Designing a minibinder against a MarR family regulator

This site asks a binder to cover nonpolar side chains while accommodating the acidic and basic residues scattered among them, on a surface made mostly of helices and loops. The target is a DNA-binding transcriptional regulator of the MarR family, from Actinomycetes.

Target sequence: MSTGRGELEAAAFAEIPQFVSATTLFQNAVADQLGVPVNDLHCLNLVSSGQAVTPTQLAECMGMTTGAVTKMLDRMQEQRLIRREHDPGDRRRVIISQLPDRLAELAELYRPMAAFLQERLAACTVDQLRFIADFAGTARDVALDQAALLRRNGKAHATRRAAAEKRERM

Starting binder, 81 residues: MSREEREAELFEMIREADPFGPYATPEIVRAKMKEMRREFEEFVREFGPPSPELRALYERFERFAEEFIEALEEMARRRRR

In silico complex, binder last:
Amino acid sequence: MSTGRGELEAAAFAEIPQFVSATTLFQNAVADQLGVPVNDLHCLNLVSSGQAVTPTQLAECMGMTTGAVTKMLDRMQEQRLIRREHDPGDRRRVIISQLPDRLAELAELYRPMAAFLQERLAACTVDQLRFIADFAGTARDVALDQAALLRRNGKAHATRRAAAEKRERM
Amino acid sequence: MSREEREAELFEMIREADPFGPYATPEIVRAKMKEMRREFEEFVREFGPPSPELRALYERFERFAEEFIEALEEMARRRRR
Repeated sequence: MSTGRGELEAAAFAEIPQFVSATTLFQNAVADQLGVPVNDLHCLNLVSSGQAVTPTQLAECMGMTTGAVTKMLDRMQEQRLIRREHDPGDRRRVIISQLPDRLAELAELYRPMAAFLQERLAACTVDQLRFIADFAGTARDVALDQAALLRRNGKAHATRRAAAEKRERM
Repeated sequence: MSREEREAELFEMIREADPFGPYATPEIVRAKMKEMRREFEEFVREFGPPSPELRALYERFERFAEEFIEALEEMARRRRR
């Protein structure tokens, strides 16, 4: 019957945004424990997932100038959170990579959350695991795309306003 | 599938391996290592030695994975003390 489906859909719409908000708060706490800005964690996530492995790609994904990315990466390298190395697949290219021992320290902060997830996923069927992985991956891609669109729309709006203000002064 | 197409596919698989996030466990990393070793060995069996670039990428992946597992296990040992 459709009544049960309607309740489950409503629950999903209620819980998913709350889950996203709670994980954001958790990441802020992790960054505080490491003594780093939360953007450093975002950079590490993009690097680990392969979403961005060059400084240019990071600047685009994070909505930062290349100068700001360079400063962030210099600080992160000094703290041994990342290193720069030649891309094995294209030696002309420098990529950003993580350090194993520092990633293990980060993983230690995540350990209780990882243990919870491991226990819950162990109880899932193959079909349920496939659904979870597909949904999470799609949701990630949509979120990154929508964030980029918002930044482009905001930039276009600001440019139009500045041009209008300049025209009024003339 | 041509050698070039299979090599490109394997290249992407290694670049996009996700056992190196903060939720990883030694078990997850080891499982991914076994998967990548199988894929690499199948490539060599069918097409012979990989390009230097693919081999370097694979070796980098293995080295990182081994060091990461060791670091995770050391942290687990420290917790028990």

All structures and outcomes here are computed predictions about the interface, not measurements. Replacements are always in the binder, and each variant is built from and compared with the current lead, initially the starting design.

1. Q: What do F11N, R15Y, P22M and E67Y do together? Binder Phe11 touches target Gly89, Arg15 forms a salt bridge with target Asp87, Pro22 rests on target Leu106 and Tyr110, and Glu67 meets target Pro100. A: The variant ranks far worse. It has no reliable pose, so losing the salt bridge or the proline's fit is only a possible cause.

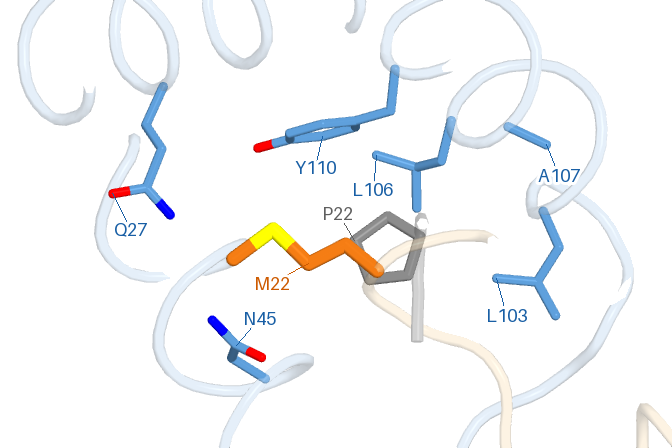
P22M near target Leu106 and Tyr110, with the old side chain gray, the new one orange and target residues blue. Here and below, any dashes link polar atoms that lie close in one sampled model; only those that persist from model to model count as bonds in the text.

2. Q: Binder Ala71, in helix 3, just grazes target Pro100, Asp101 and Ala104. How does A71H fare? A: Predicted affinity is far lower, and the binder cannot be placed with confidence. The ring may lack room among its present neighbours.

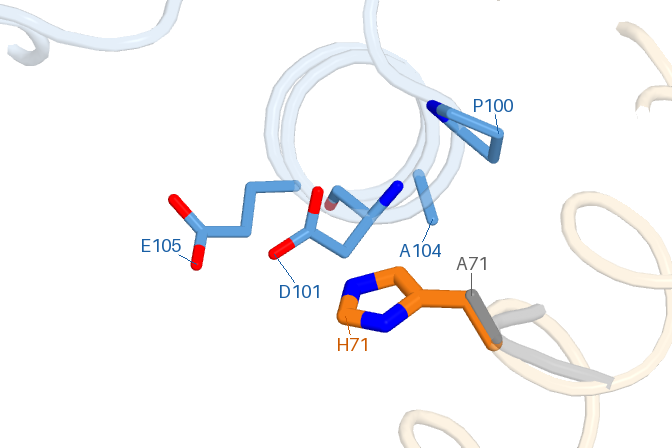
A71H laid onto the earlier pose, beside target Pro100, Asp101 and Ala104.

3. Q: What about D18M, F20S, R60Q and F64L? Binder Asp18 has no stable partner, Phe20 makes a backbone hydrogen bond to target Gln98, Arg60 pairs with target Glu85 and touches Pro88, and Phe64 covers target Gln98, Leu99, Pro100 and Leu103. A: This ranks far worse. Met18, Ser20 and Leu64 meet target Ile95, Ser48 and Ser97 respectively, while Gln60 hydrogen-bonds to Glu85. Binder Phe68 loses target Pro100 and Ala104, suggesting that helix 3 slips.

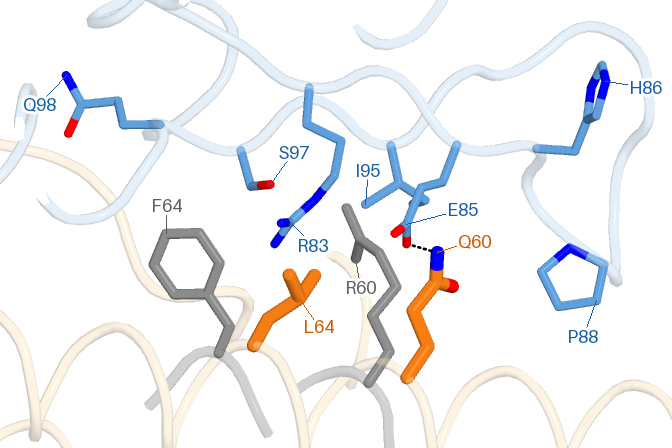
R60Q and F64L with target Glu85, Pro88, Ser97 and Gln98.

4. Q: What happens when F64Y adds a hydroxyl to the ring covering target Gln98, Leu99, Pro100 and Leu103? A: Predicted affinity is lower. Tyr64 keeps Pro100 and hydrogen-bonds to the Gln98 backbone but leaves Leu99 and Leu103. The new bond probably does not repay the lost packing.

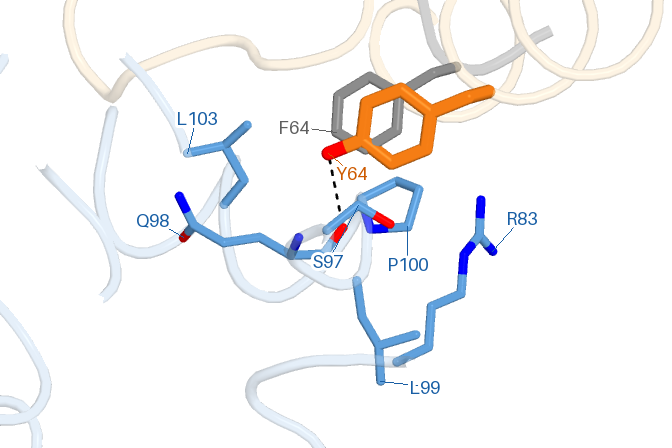
F64Y among target Gln98, Leu99, Pro100 and Leu103.

5. Q: How do D18T, Y23W, F64M and F68H fare? Binder Asp18 is free, Tyr23 lies against target Tyr110, Met113, Ala114 and Leu117, and Phe64 and Phe68 share target Pro100 and Leu103. A: The variant ranks far worse. No dependable pose emerges; altering three aromatic contacts at once may be the cause.

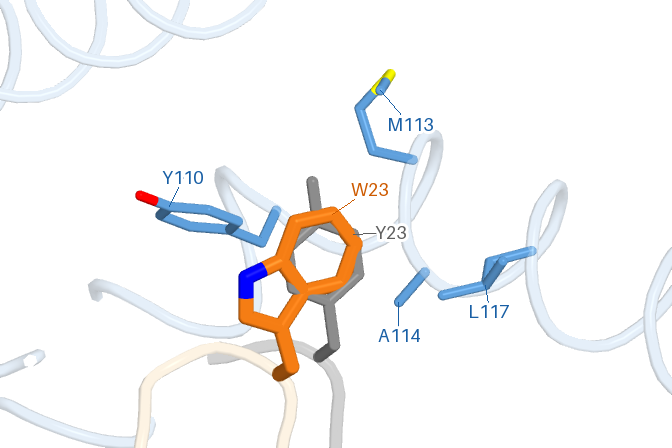
Y23W beside target Tyr110, Met113, Ala114 and Leu117.

6. Q: What follows from P22K, Y23E, A56K and E67Q? Binder Pro22 and Tyr23 cover the patch around target Tyr110, Ala56 brushes target Pro88, and Glu67 touches target Pro100. A: Predicted affinity is much lower, with no trustworthy pose. Charged groups are costly to pull out of water, which plausibly makes them unsuited to this largely nonpolar patch.

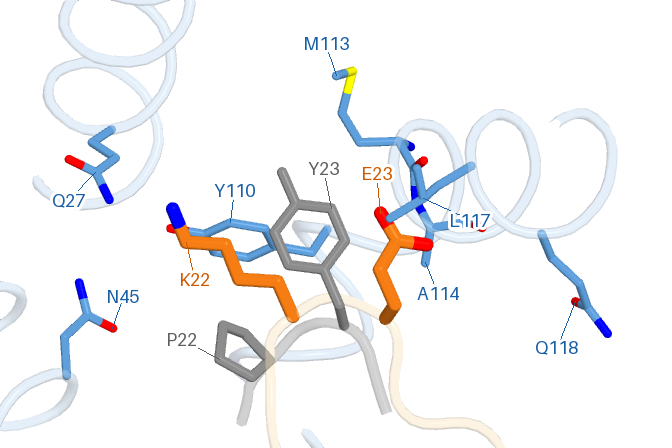
P22K and Y23E laid onto the earlier pose, near target Tyr110, Met113 and Leu117.

7. Q: Binder Phe20 bonds to target Gln98 through its backbone, so what does F20E do? A: It ranks worse. The bond is gone and Glu20 only skims target Ser48. The side chain may influence how the loop's backbone sits.

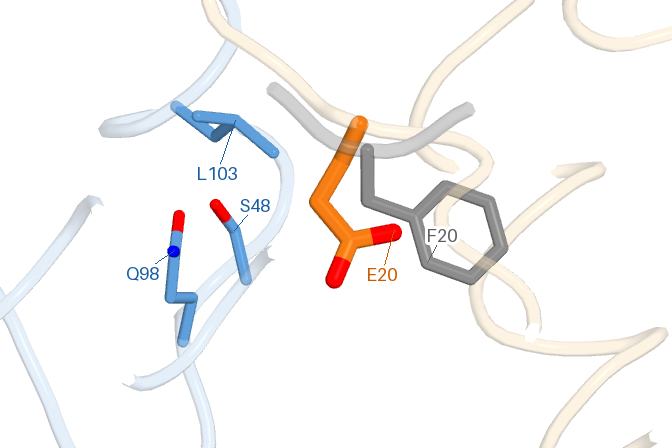
F20E with target Ser48, Gln98 and Leu103.

8. Q: Where do R15L, P22A, E53R and F68L lead? Binder Arg15 pairs with target Asp87, Pro22 touches target Leu106 and Tyr110, Glu53 meets target Gly89, and Phe68 covers target Pro100, Leu103 and Ala104. A: To lower predicted affinity. Ala22 and Leu68 keep the same partners, and Arg53 takes over the Asp87 salt bridge, though near target Arg93. Leu15 scarcely reaches the target, and binder Leu57 and Arg60 leave target Pro88, which may explain the decline.

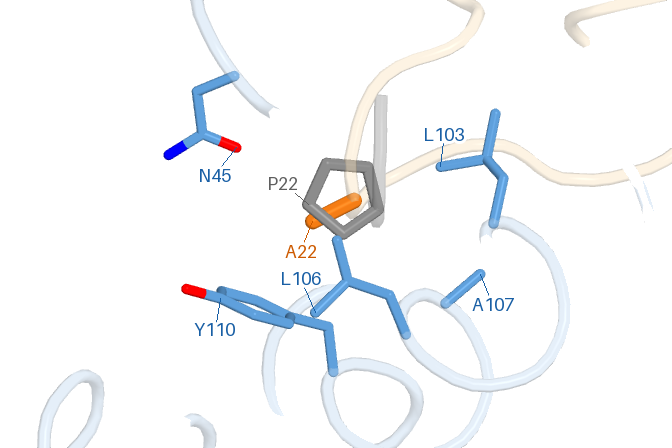
P22A beside target Leu106 and Tyr110.

9. Q: What do G21M, L57K, E67M and L72V bring? Binder Gly21 grazes target Ser48 and Leu103, while Leu57, Glu67 and Leu72 touch target Pro88, Pro100 and Ala104 respectively. A: The result ranks far worse. The binder sits differently, with Met21 on target Ala107, Val72 on target Ser49, and no lasting contact for Lys57 or Met67. Helix 3 appears to have lost its seat.

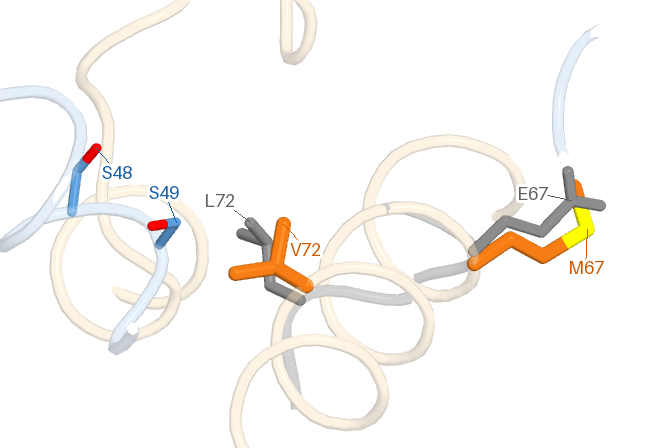
L72V and E67M near target Ser48 and Ser49, with the old binder laid onto the new pose.

10. Q: Binder Pro19, in the loop, has no consistent target contact. What does P19R do? A: It ranks better and becomes the current lead. Arg19 hydrogen-bonds to the backbone of target Val47 and lies against Ser48 and Gly50. Elsewhere, binder Phe11 gains target Pro88 and Phe64 loses target Gln98. The long side chain probably helps by reaching surface that proline cannot.

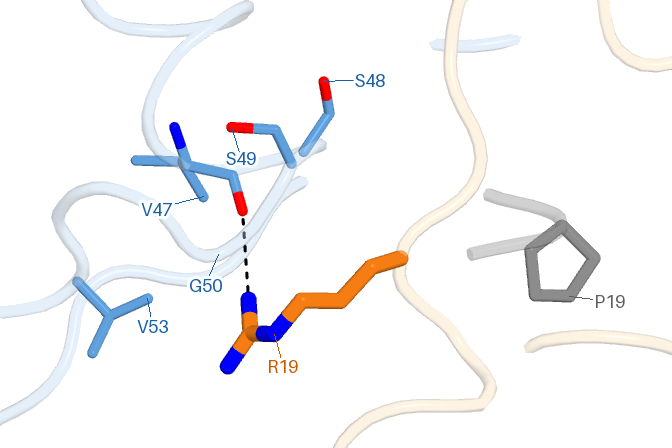
P19R near target Val47, Ser48 and Gly50, with the old binder laid onto the new pose.

11. Q: With Arg19 retained, how do A24V, F68L, A71H and M75F fare? Binder Ala24 brushes target Ala107, Phe68 covers target Pro100, Leu103 and Ala104, Ala71 grazes target Pro100, Asp101 and Ala104, and Met75 touches target Ala104, Glu105 and Glu108. A: Predicted affinity is higher, and all four replacements join the current lead. His71 settles against the residues alanine only grazed, Leu68 and Phe75 keep their predecessors' partners, and Val24 stays marginal. The smaller Leu68 may give histidine room it lacks in variant 2, but no single replacement can be credited.

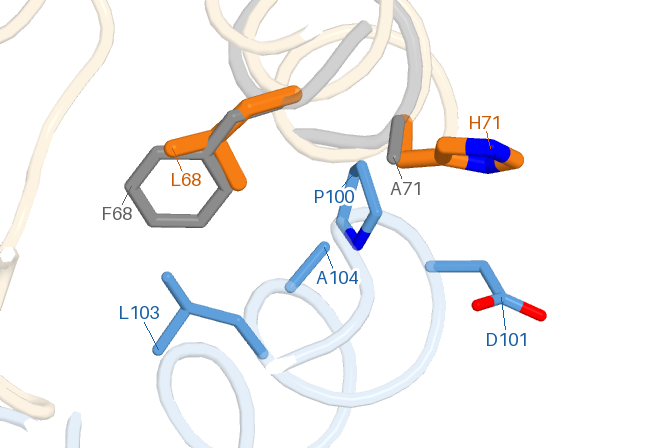
F68L and A71H with target Pro100, Asp101, Leu103 and Ala104.

12. Q: What comes of R19N, F20T, Y23M and F75W? Binder Arg19 touches target Ser48 and Gly50, Phe20 now only brushes the target, Tyr23 covers the target's Tyr110 patch, and Phe75 meets target Ala104, Glu105 and Glu108. A: The variant ranks worse. Thr20 makes a backbone hydrogen bond to target Gln98 and touches Leu103, and Trp75 keeps the same partners. However, Asn19 misses Gly50 and Met23 misses target Leu117, so shorter reach may be responsible.

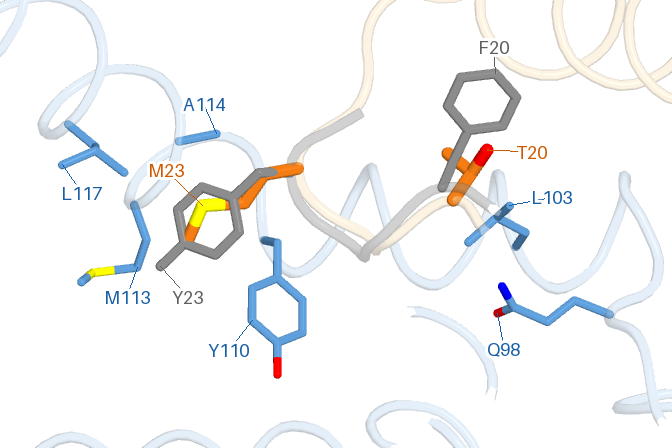
Y23M and F20T with target Gln98, Leu103, Tyr110 and Leu117.

13. Q: What if R19E, F20E, P22K and Y23H rewrite the binder loop, which runs from target Ser48 and Gly50 to the Tyr110 patch? A: Predicted affinity is far lower. The pose is uncertain, but as in variant 6, polar groups probably suit the nonpolar patch poorly.

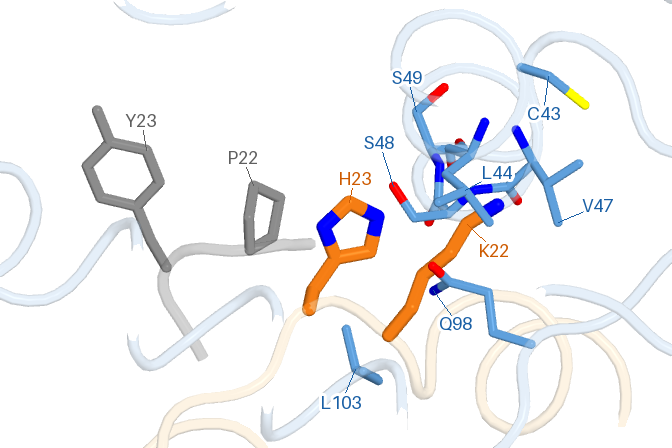
Y23H and P22K laid onto the earlier pose, with target Leu44, Val47, Ser48 and Leu103.

14. Q: How about F11W, Y23N, L68K and R79Q? Binder Phe11 touches target Pro88, Tyr23 covers the Tyr110 patch, Leu68 meets target Pro100, Leu103 and Ala104, and Arg79 pairs with target Glu108 beside Arg111. A: This ranks far worse and yields no credible pose. Lost nonpolar packing and a lost salt bridge could both contribute.

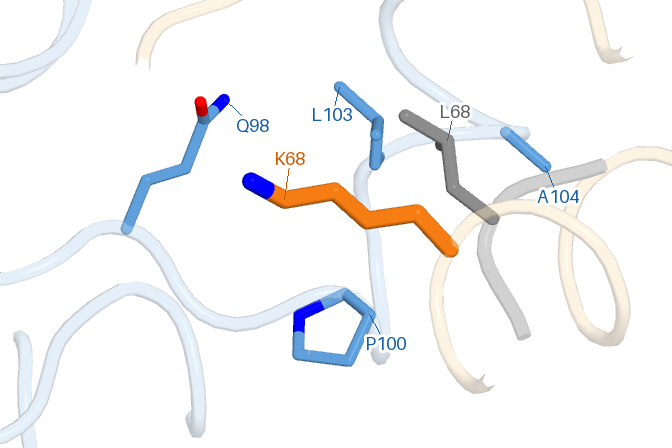
L68K near target Pro100, Leu103 and Ala104.

15. Q: What do Y23G, V44I, F64Y and F75L do? Binder Tyr23 covers the Tyr110 patch, Val44 has no regular partner, Phe64 touches target Pro100, and Phe75 meets target Ala104, Glu105 and Glu108. A: Predicted affinity is lower. Gly23 barely reaches target Ala114, Ile44 stays free, Tyr64 again bonds to the target's Gln98 backbone, and Leu75 keeps only Ala104. Reduced coverage is the likely cost.

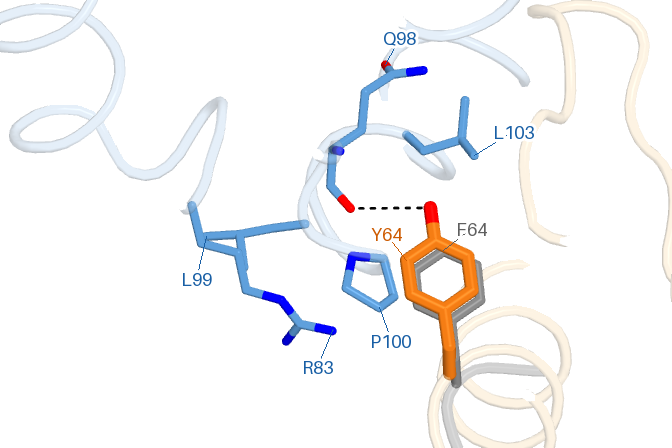
F64Y beside target Gln98 and Pro100.

The best design is variant 11, carrying P19R, A24V, F68L, A71H and M75F. It ranks far better than the start, and its interface is confidently predicted.

Final sequence: MSREEREAELFEMIREADRFGPYVTPEIVRAKMKEMRREFEEFVREFGPPSPELRALYERFERFAEELIEHLEEFARRRRR

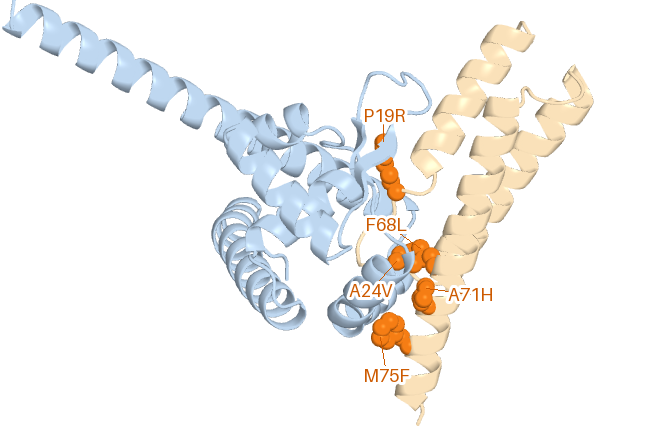
The final complex, with the target pale blue, the binder pale orange and side chains that differ from the start as orange spheres.

In the binder loop, the predictions favor a long arginine at 19 reaching target Ser48 and Gly50, with Pro22 and aromatic Tyr23 on the patch around target Tyr110. Along helix 3 they favor nonpolar Phe64 on target Pro100, and Leu68, His71 and Phe75 as a set around target Ala104. Binder Phe11 and Leu57 cover target Pro88, while Arg15, Arg60 and Arg79 pair with target Asp87, Glu85 and Glu108, although none of these is tested alone.

The predictions disfavor glutamate at binder position 20, tyrosine at 64, and histidine at 71 placed alone in the starting design. Less certainly, since the evidence comes from combined replacements, they argue against small or strongly polar side chains at 23 and lysine at 22, 57 or 68.